The target is a TatD-family hydrolase from Bacteroidaceae. Its site is built mostly from loops, which present aromatic side chains, histidines and charges of both signs.

Target sequence: MLLDIHSHQLTDHPEHVLLNCGMQDCHTPEFQQARYLSVSLHPWYLTEENLPGQLEWMAEMLAADSRVIALGEAGLDKCCPVSYELQRTAFLETVRLSEQYQLPLILHIVKTSNEIIALRHETSASQPWIIHGFRGKKELAASYLRHGFYLSFGEKYQPQALVSTPSDRLLLETDTAPVSVLQLAEKAASLRGISGRELLHEITENTNRLFFSR

The starting binder, 65 residues with two helices: MTLEEELKRLFREMKEVREEIARVERQVARSSGKRKRELEARLAELRARHRELRREIKEVRFRMS

Co-folded model of the target and the binder:
């Protein structure tokens, strides 16, 4: 049962975890031991020189490694030192691969929500787009939801945004936080007025539909 | 120091850590035995620092919004 859709670490239950993997990460013990992978073209690590090599590596992973069930973390960040134009070029290539391989896309968004929403429409993307680590207000959550996005919640978020998210659009993640996804589920369940077991069932139905019904 | 200056410093340190990871990975590939285990321990420390930097960047970024 997949419960944690974005992590940089494994637990003693690797089947619970979607491990985020960029090209530099494929030499780690975590990569060797992972059950499920998302292949990442993260905006923070882009250079004009390395982009072709990263894309080639992604294509190889998508073609040959059956553990790959998602693309991402990928997206647009107006606060990092990488040029917006390079980020946009890389992001559009990741969208193309997501559509080609029919895989969900896990998103990095920093001050670019309008641009990401516009690009989903411009590309006519059909695959699920998941907002990783959503910490915004309920109003922004509603905007993403109206546009068909999924929301993933981690250690820190605004409770009203989590409570207002429909049960079939809700996901959980640990990212780099020193907490278990089970602890996150208990907190989310408490806020929503249901049992931890019921919330885990809803999360599992969502991950089965998004990552395994293809 | 402003949040913008701190963010710039964190990205600079992250680049340096990633470059050092690449250097140590090449050394591991050429090593064996006790030396390899020592280099792998160093690599684990660098990867832990990289994860910490990602967390720090996200936190500074959130405070800027």
């Amino acid at each position: 049962m997949l419960l944690d859709i974005h992590s940089h670490q494994l637990t003693d239950h690797p089947e619970h975890v979607l491990l985020n993997c960029g090209m530099q990460d494929c030499h780690t013990p975590e990569f060797q031991q992972a059950r499920y992978l998302s292949v990442s073209l993260h905006p923070w690590y882009l250079t004009e020189e390395n982009l072709p090599g990263q894309l080639e590596w992604m294509a190889e992973m998508l073609a040959a490694d059956s553990r790959v069930i998602a693309l991402g973390e990928a997206g647009l960040d107006k606060c990092c030192p990488v040029s917006y134009e390079l980020q946009r070029t890389a992001f559009l290539e990741t969208v193309r691969l997501s559509e080609q391989y029919q895989l969900p896309l896990i998103l990095h968004i920093v001050k670019t929500s309008n641009e990401i929403i516009a690009l989903r429409h411009e590309t006519s993307a059909s695959q699920p787009w998941i907002i990783h680590g959503f910490r915004g207000k309920k109003e922004l959550a509603a905007s993403y939801l109206r546009h068909g996005f999924y929301l993933s919640f981690g250690e820190k978020y605004q409770p009203q945004a989590l409570v207002s998210t429909p049960s079939d659009r809700l996901l959980l993640e640990t990212d780099t936080a020193p907490v278990s996804v089970l602890q996150l589920a208990e907190k989310a369940a408490s806020l929503r007025g249901i049992s931890g077991r019921e919330l885990l069932h809803e999360i599992t139905e969502n991950t089965n539909r998004l990552f395994f019904s293809r | 120091m402003t949040l913008e200056e701190e963010l710039k410093r964190l990205f600079r340190e992250m680049k340096e850590v990633r470059e050092e990871i690449a250097r140590v990975e090449r050394q591991v590939a050429r090593s064996s035995g006790k030396r390899k285990r020592e280099l792998e321990a160093r690599l684990a420390e660098l990867r832990a620092r990289h994860r910490e930097l990602r967390r720090e960047i996200k936190e500074v970024r959130f405070r800027m919004s």

All structures and binding effects here are model predictions, and experiments might show otherwise.

Trial 1 applies F11→N/R18→Y/E59→K to the starting binder, the first incumbent. F11 rests against target W44, C80 and P81, R18 meets target Q24 and Y45, and E59 forms salt bridges with target R135 and K156. The model says the edits greatly weaken the interface. No reliable pose emerges, but losing an aromatic ring and placing lysine opposite two positive charges are plausible costs.

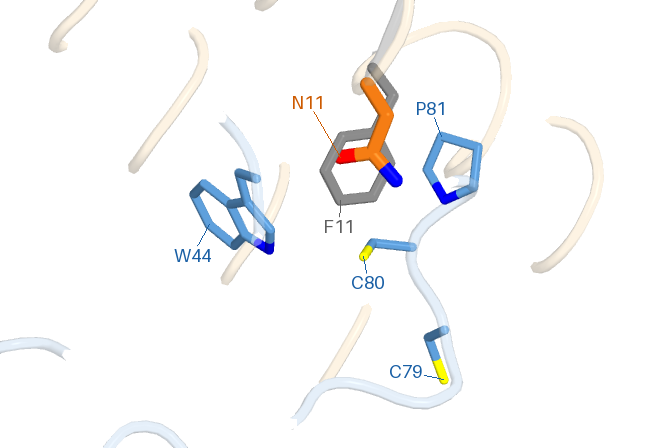
F11→N, with the old side chain gray, the new one orange, and target W44, C79, C80 and P81 blue. Only one of the repeated predictions is pictured each time, with dashes for its possible hydrogen bonds; the text follows the consensus of the predictions, so the two can differ.

Trial 2 makes R18→Y/E25→I/R54→Y. R18 touches target Q24 and Y45, E25 target H27, and R54 target H8 and W44. Predicted binding improves, and this variant becomes the incumbent. Y18 keeps the same partners, I25 leans on target Q24, and Y54 hydrogen-bonds to target H8 and D175 while lying against target W44. A ring tipped with a hydroxyl probably suits this partly aromatic, partly polar spot, though no edit is isolated.

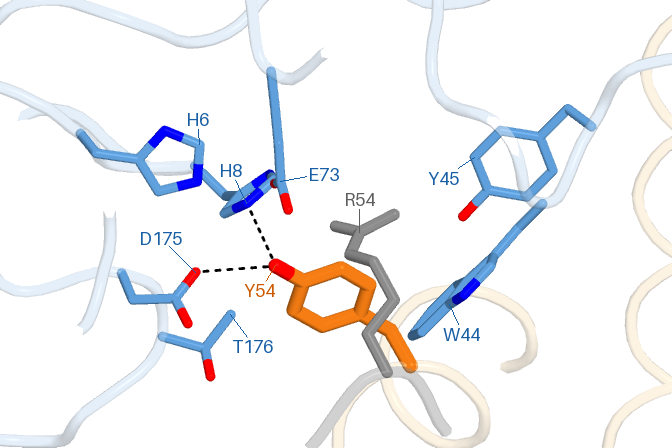
R54→Y among target H8, W44, E73, D175 and T176.

Trial 3 makes Y18→R/Y54→H/K58→E. Y18 meets target Q24 and Y45, Y54 bonds to target H8 and D175, and K58 pairs with that same aspartate. The modelled grip loosens sharply. R18 keeps a backbone hydrogen bond to target Q24, but H54 and E58 touch only target W44. The lost polar links may explain the decline.

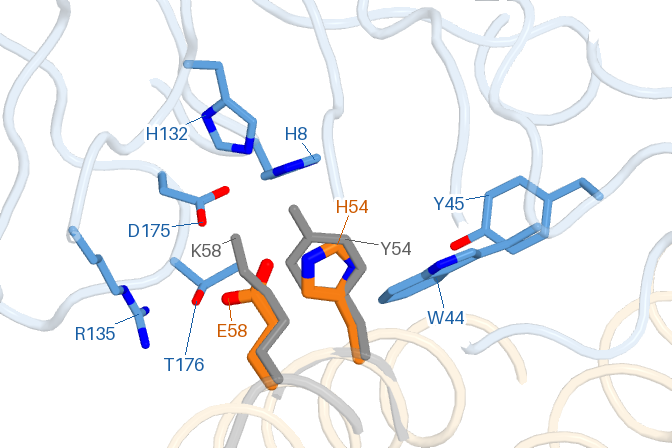
Y54→H/K58→E with target H8, W44, H132 and D175.

Trial 4 makes Y18→R/A44→V/R61→Q. Y18 lies against target Q24 and Y45, A44 has no steady partner, and R61 touches target V110. The model says the interface strengthens, and all three edits are carried forward. R18 stays with the same partners and V44 remains unengaged. Q61 hydrogen-bonds to target D77 and the backbone of target C79, while Y54 gains a bond to target E73 and K58 one to target H132. A neutral amide may fit here better than the longer arginine, but the gain belongs to the edits jointly.

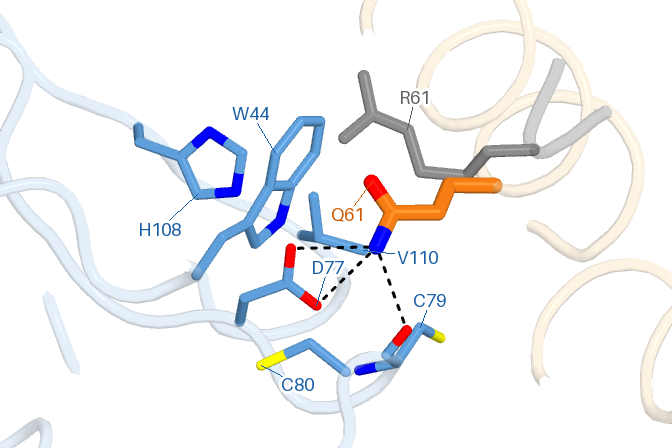
R61→Q beside target D77, C79 and V110.

Trial 5 makes M14→Y/Y54→V/Q61→N. M14 sits against target W44 and Y45, Y54 bonds to target H8, E73 and D175, and Q61 to target D77 and C79. Predicted binding falls far below the incumbent's. Y14 and V54 touch only target W44, and N61 only target V110. Valine cannot replace the hydroxyl, and asparagine is probably too short to make glutamine's bonds.

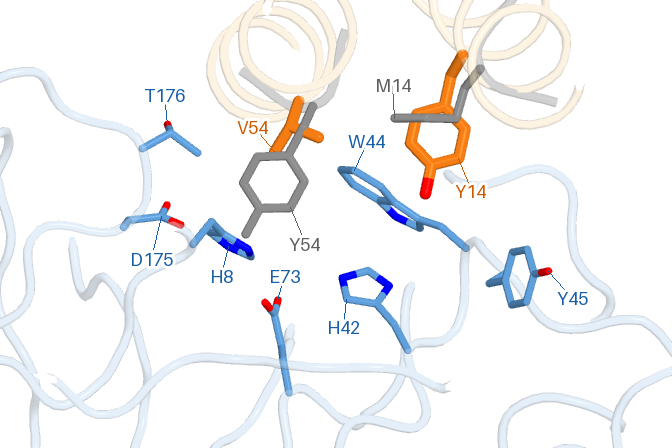
Y54→V/M14→Y with target H8, W44, Y45, E73 and D175.

Trial 6 makes L7→R/R55→F/Q61→H. L7 touches target C79, R55 hydrogen-bonds to target T176, and Q61 to target D77 and C79. The computed grip loosens. R7 gains a bond to the backbone of target C79, whereas H61 keeps only the bond to target D77. F55 merely grazes target K156 and T176. The lost hydrogen bonds seem to outweigh the new one.

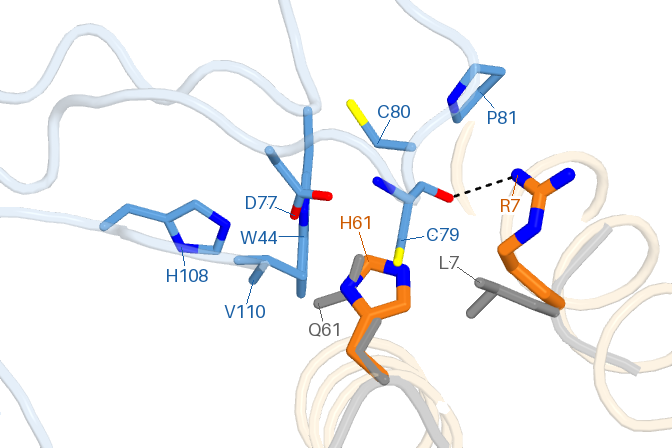
Q61→H/L7→R near target W44, D77, C79 and V110.

Trial 7 makes A22→I/R51→E/Q61→R. A22 brushes target Q24, R51 has no lasting contact, and Q61 links target D77 and C79. The model says the interface weakens greatly. Losing the glutamine's bonds could contribute, but without a dependable pose the cause stays open.

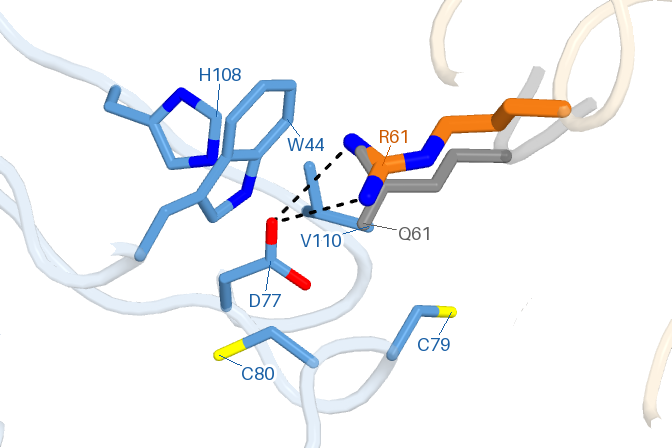
Q61→R with target D77, C79 and V110.

Trial 8 makes E19→Q/K58→E/F62→H. E19 has no steady partner, K58 meets target W44, H132 and D175, and F62 rests on target R135. Predicted binding is about unchanged, and the incumbent stays. Q19 remains free and H62 keeps the arginine contact. E58 bonds to target H132 but sits near the like charges of target E73 and D175, a tolerance the contacts do not explain. It does suggest that Y54→H is the costlier edit in trial 3.

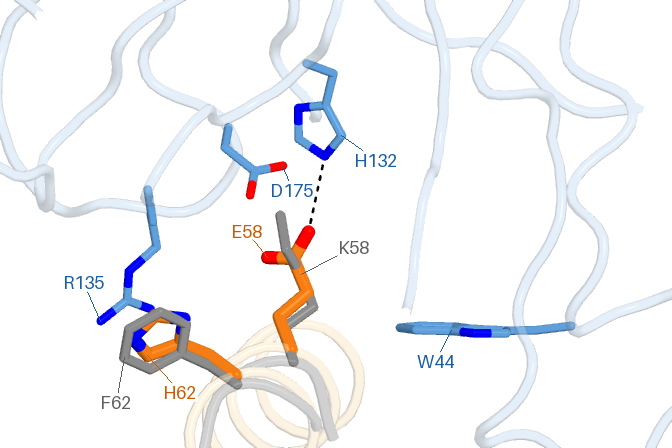
K58→E/F62→H among target W44, H132, R135 and D175.

Trial 9 makes R18→Y/I57→V/E59→Q. R18 meets target Q24 and Y45, I57 touches target W44, and E59 pairs with target R135 and K156. The predicted grip loosens. Y18 and V57 keep their partners, but Q59 holds neither of the basic residues, so the missing negative charge is the likeliest cause.

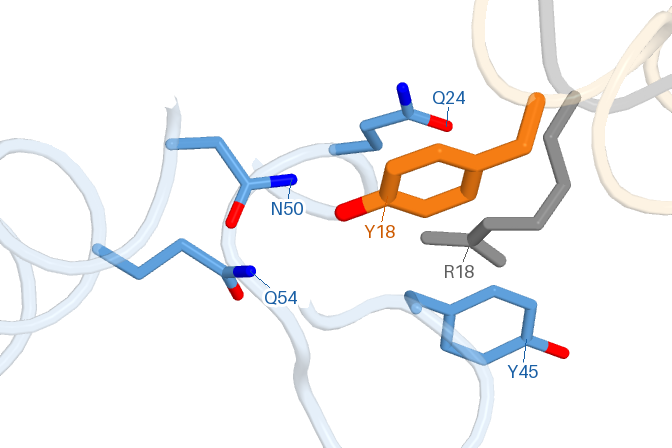
R18→Y beside target Q24 and Y45.

Trial 10 makes I25→E/M64→L/S65→E. I25 touches target H27, and the backbone of M64 bonds to target K111, which S65 skims. The model says the interface is essentially intact, and the incumbent stands. E25 still meets the histidine, and E65 bonds to the lysine's backbone as L64 loses its bond. One link may simply replace another.

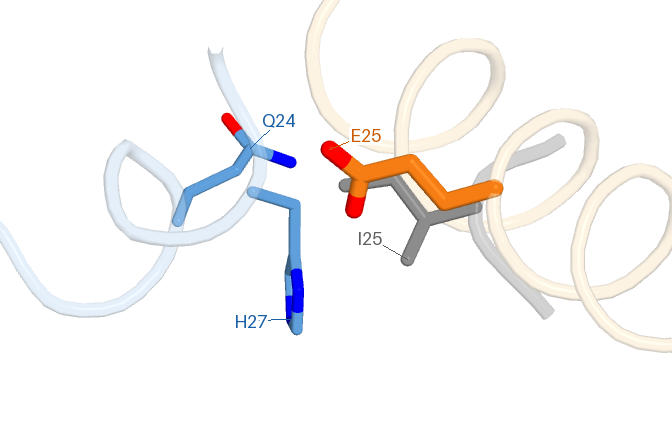
I25→E next to target Q24 and H27.

Trial 11 makes F11→K/I21→V/E59→D. F11 covers target W44, C80 and P81, I21 touches target Q24, and E59 bridges target R135 and K156. Predicted binding is far weaker than the incumbent's. No trustworthy pose is available, but lysine is presumably ill suited to a nonpolar patch, and aspartate may lack glutamate's reach.

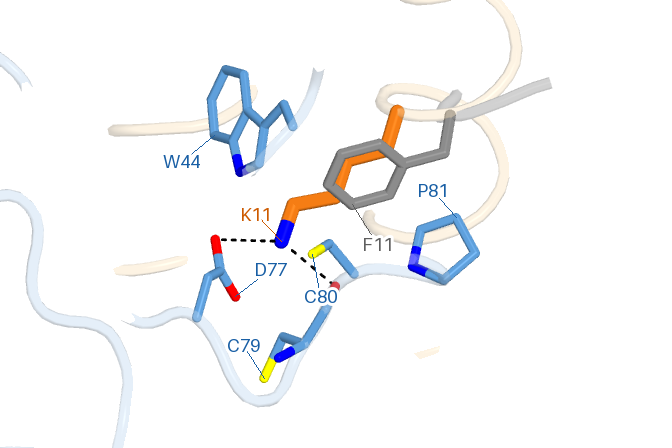
F11→K with target W44, C80 and P81.

Trial 12 makes R47→K/R51→A/F62→Y. R47 engages target Q24, D25 and T28, R51 has no steady partner, and F62 lies on target R135. The modelled grip neither tightens nor loosens appreciably, so the edits are dropped. K47 retains only target T28, A51 stays free, and Y62 keeps the arginine contact. The polar links of R47 appear dispensable.

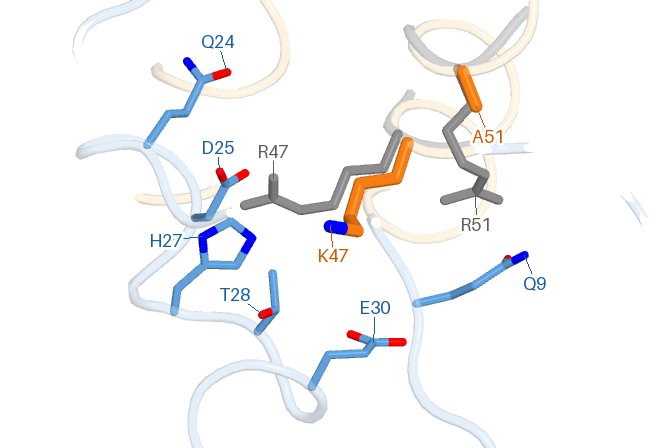
R47→K/R51→A near target Q9, Q24, D25 and T28.

Trial 13 makes Y54→L/E59→H/F62→L. Y54 bonds to target H8, E73 and D175, E59 pairs with target R135 and K156, and F62 leans on that arginine. The model says the interface weakens severely. Both leucines still pack against the target, but L54 makes no hydrogen bonds and H59 finds no steady partner. Packing alone apparently cannot replace these polar interactions.

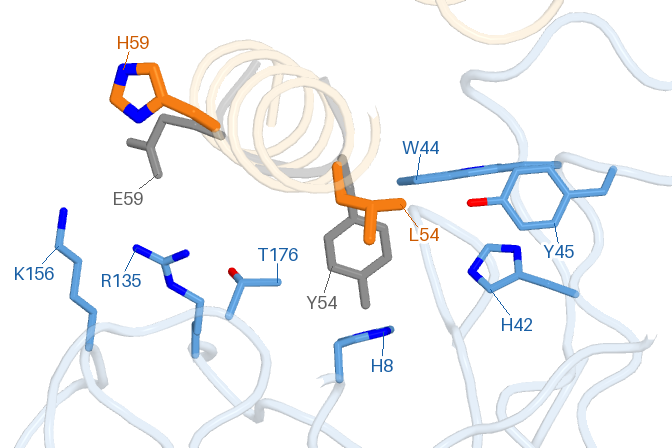
Y54→L/E59→H with target H8, W44, R135 and K156.

Trial 14 makes F11→A/R55→N/F62→Y. F11 spans target W44, C80 and P81, R55 bonds to the backbone and side chain of target T176, and F62 touches target R135. Predicted binding weakens relative to the incumbent. A11 reaches only the proline, N55 keeps only the side-chain bond, and Y62 holds its contact. Since trial 12 tolerates Y62, the two shortened side chains are the likelier causes.

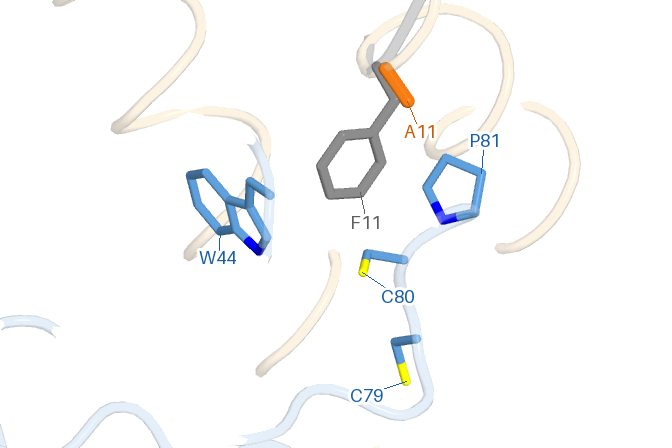
F11→A beside target W44, C80 and P81.

Trial 15 makes I25→E/Q27→A/F62→H. I25 touches target H27, binder Q27 has no steady partner, and F62 rests on target R135. The computed grip stays about the same, and the incumbent is retained. E25 and H62 preserve those contacts and A27 makes none, suggesting that these positions accept varied chemistry.

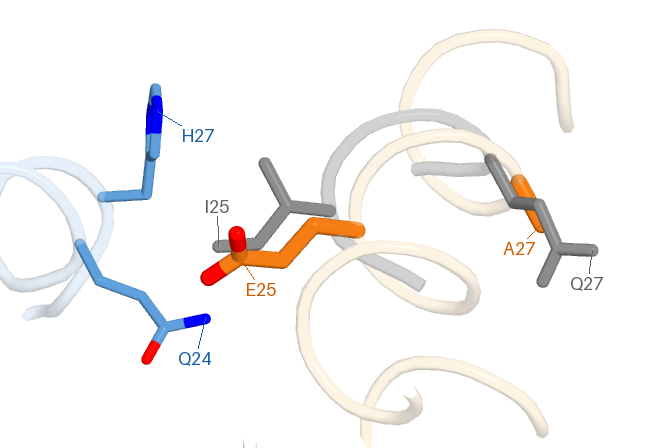
I25→E/Q27→A with target Q24 and H27.

The best design comes from trial 4. It carries E25→I/A44→V/R54→Y/R61→Q and is predicted to bind far better than the start, with a confidently modelled interface.

Final sequence: MTLEEELKRLFREMKEVREEIARVIRQVARSSGKRKRELEARLVELRARHRELYREIKEVQFRMS

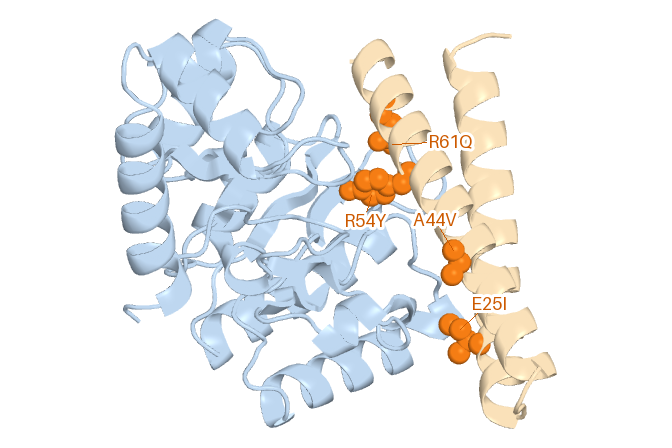
The final complex, with the target pale blue, the binder pale orange, and side chains that differ from the start as orange spheres.

The predictions favor a binder that surrounds target W44 with nonpolar side chains, here F11, M14 and I57, and adds polar groups of the right reach. These are tyrosine at 54 for target H8, E73 and D175, glutamine at 61 for target D77 and C79, arginine at 55 for target T176, and glutamate at 59 for target R135 and K156. Binder positions 18, 25, 47, 58 and 62 look more permissive. Although every edit is judged in combination with others, the predictions disfavor a small or polar residue at 11, loss of the tyrosine at 54, replacements at 55 or 61 that give up hydrogen bonds, and neutralizing, reversing or shortening the acid at 59.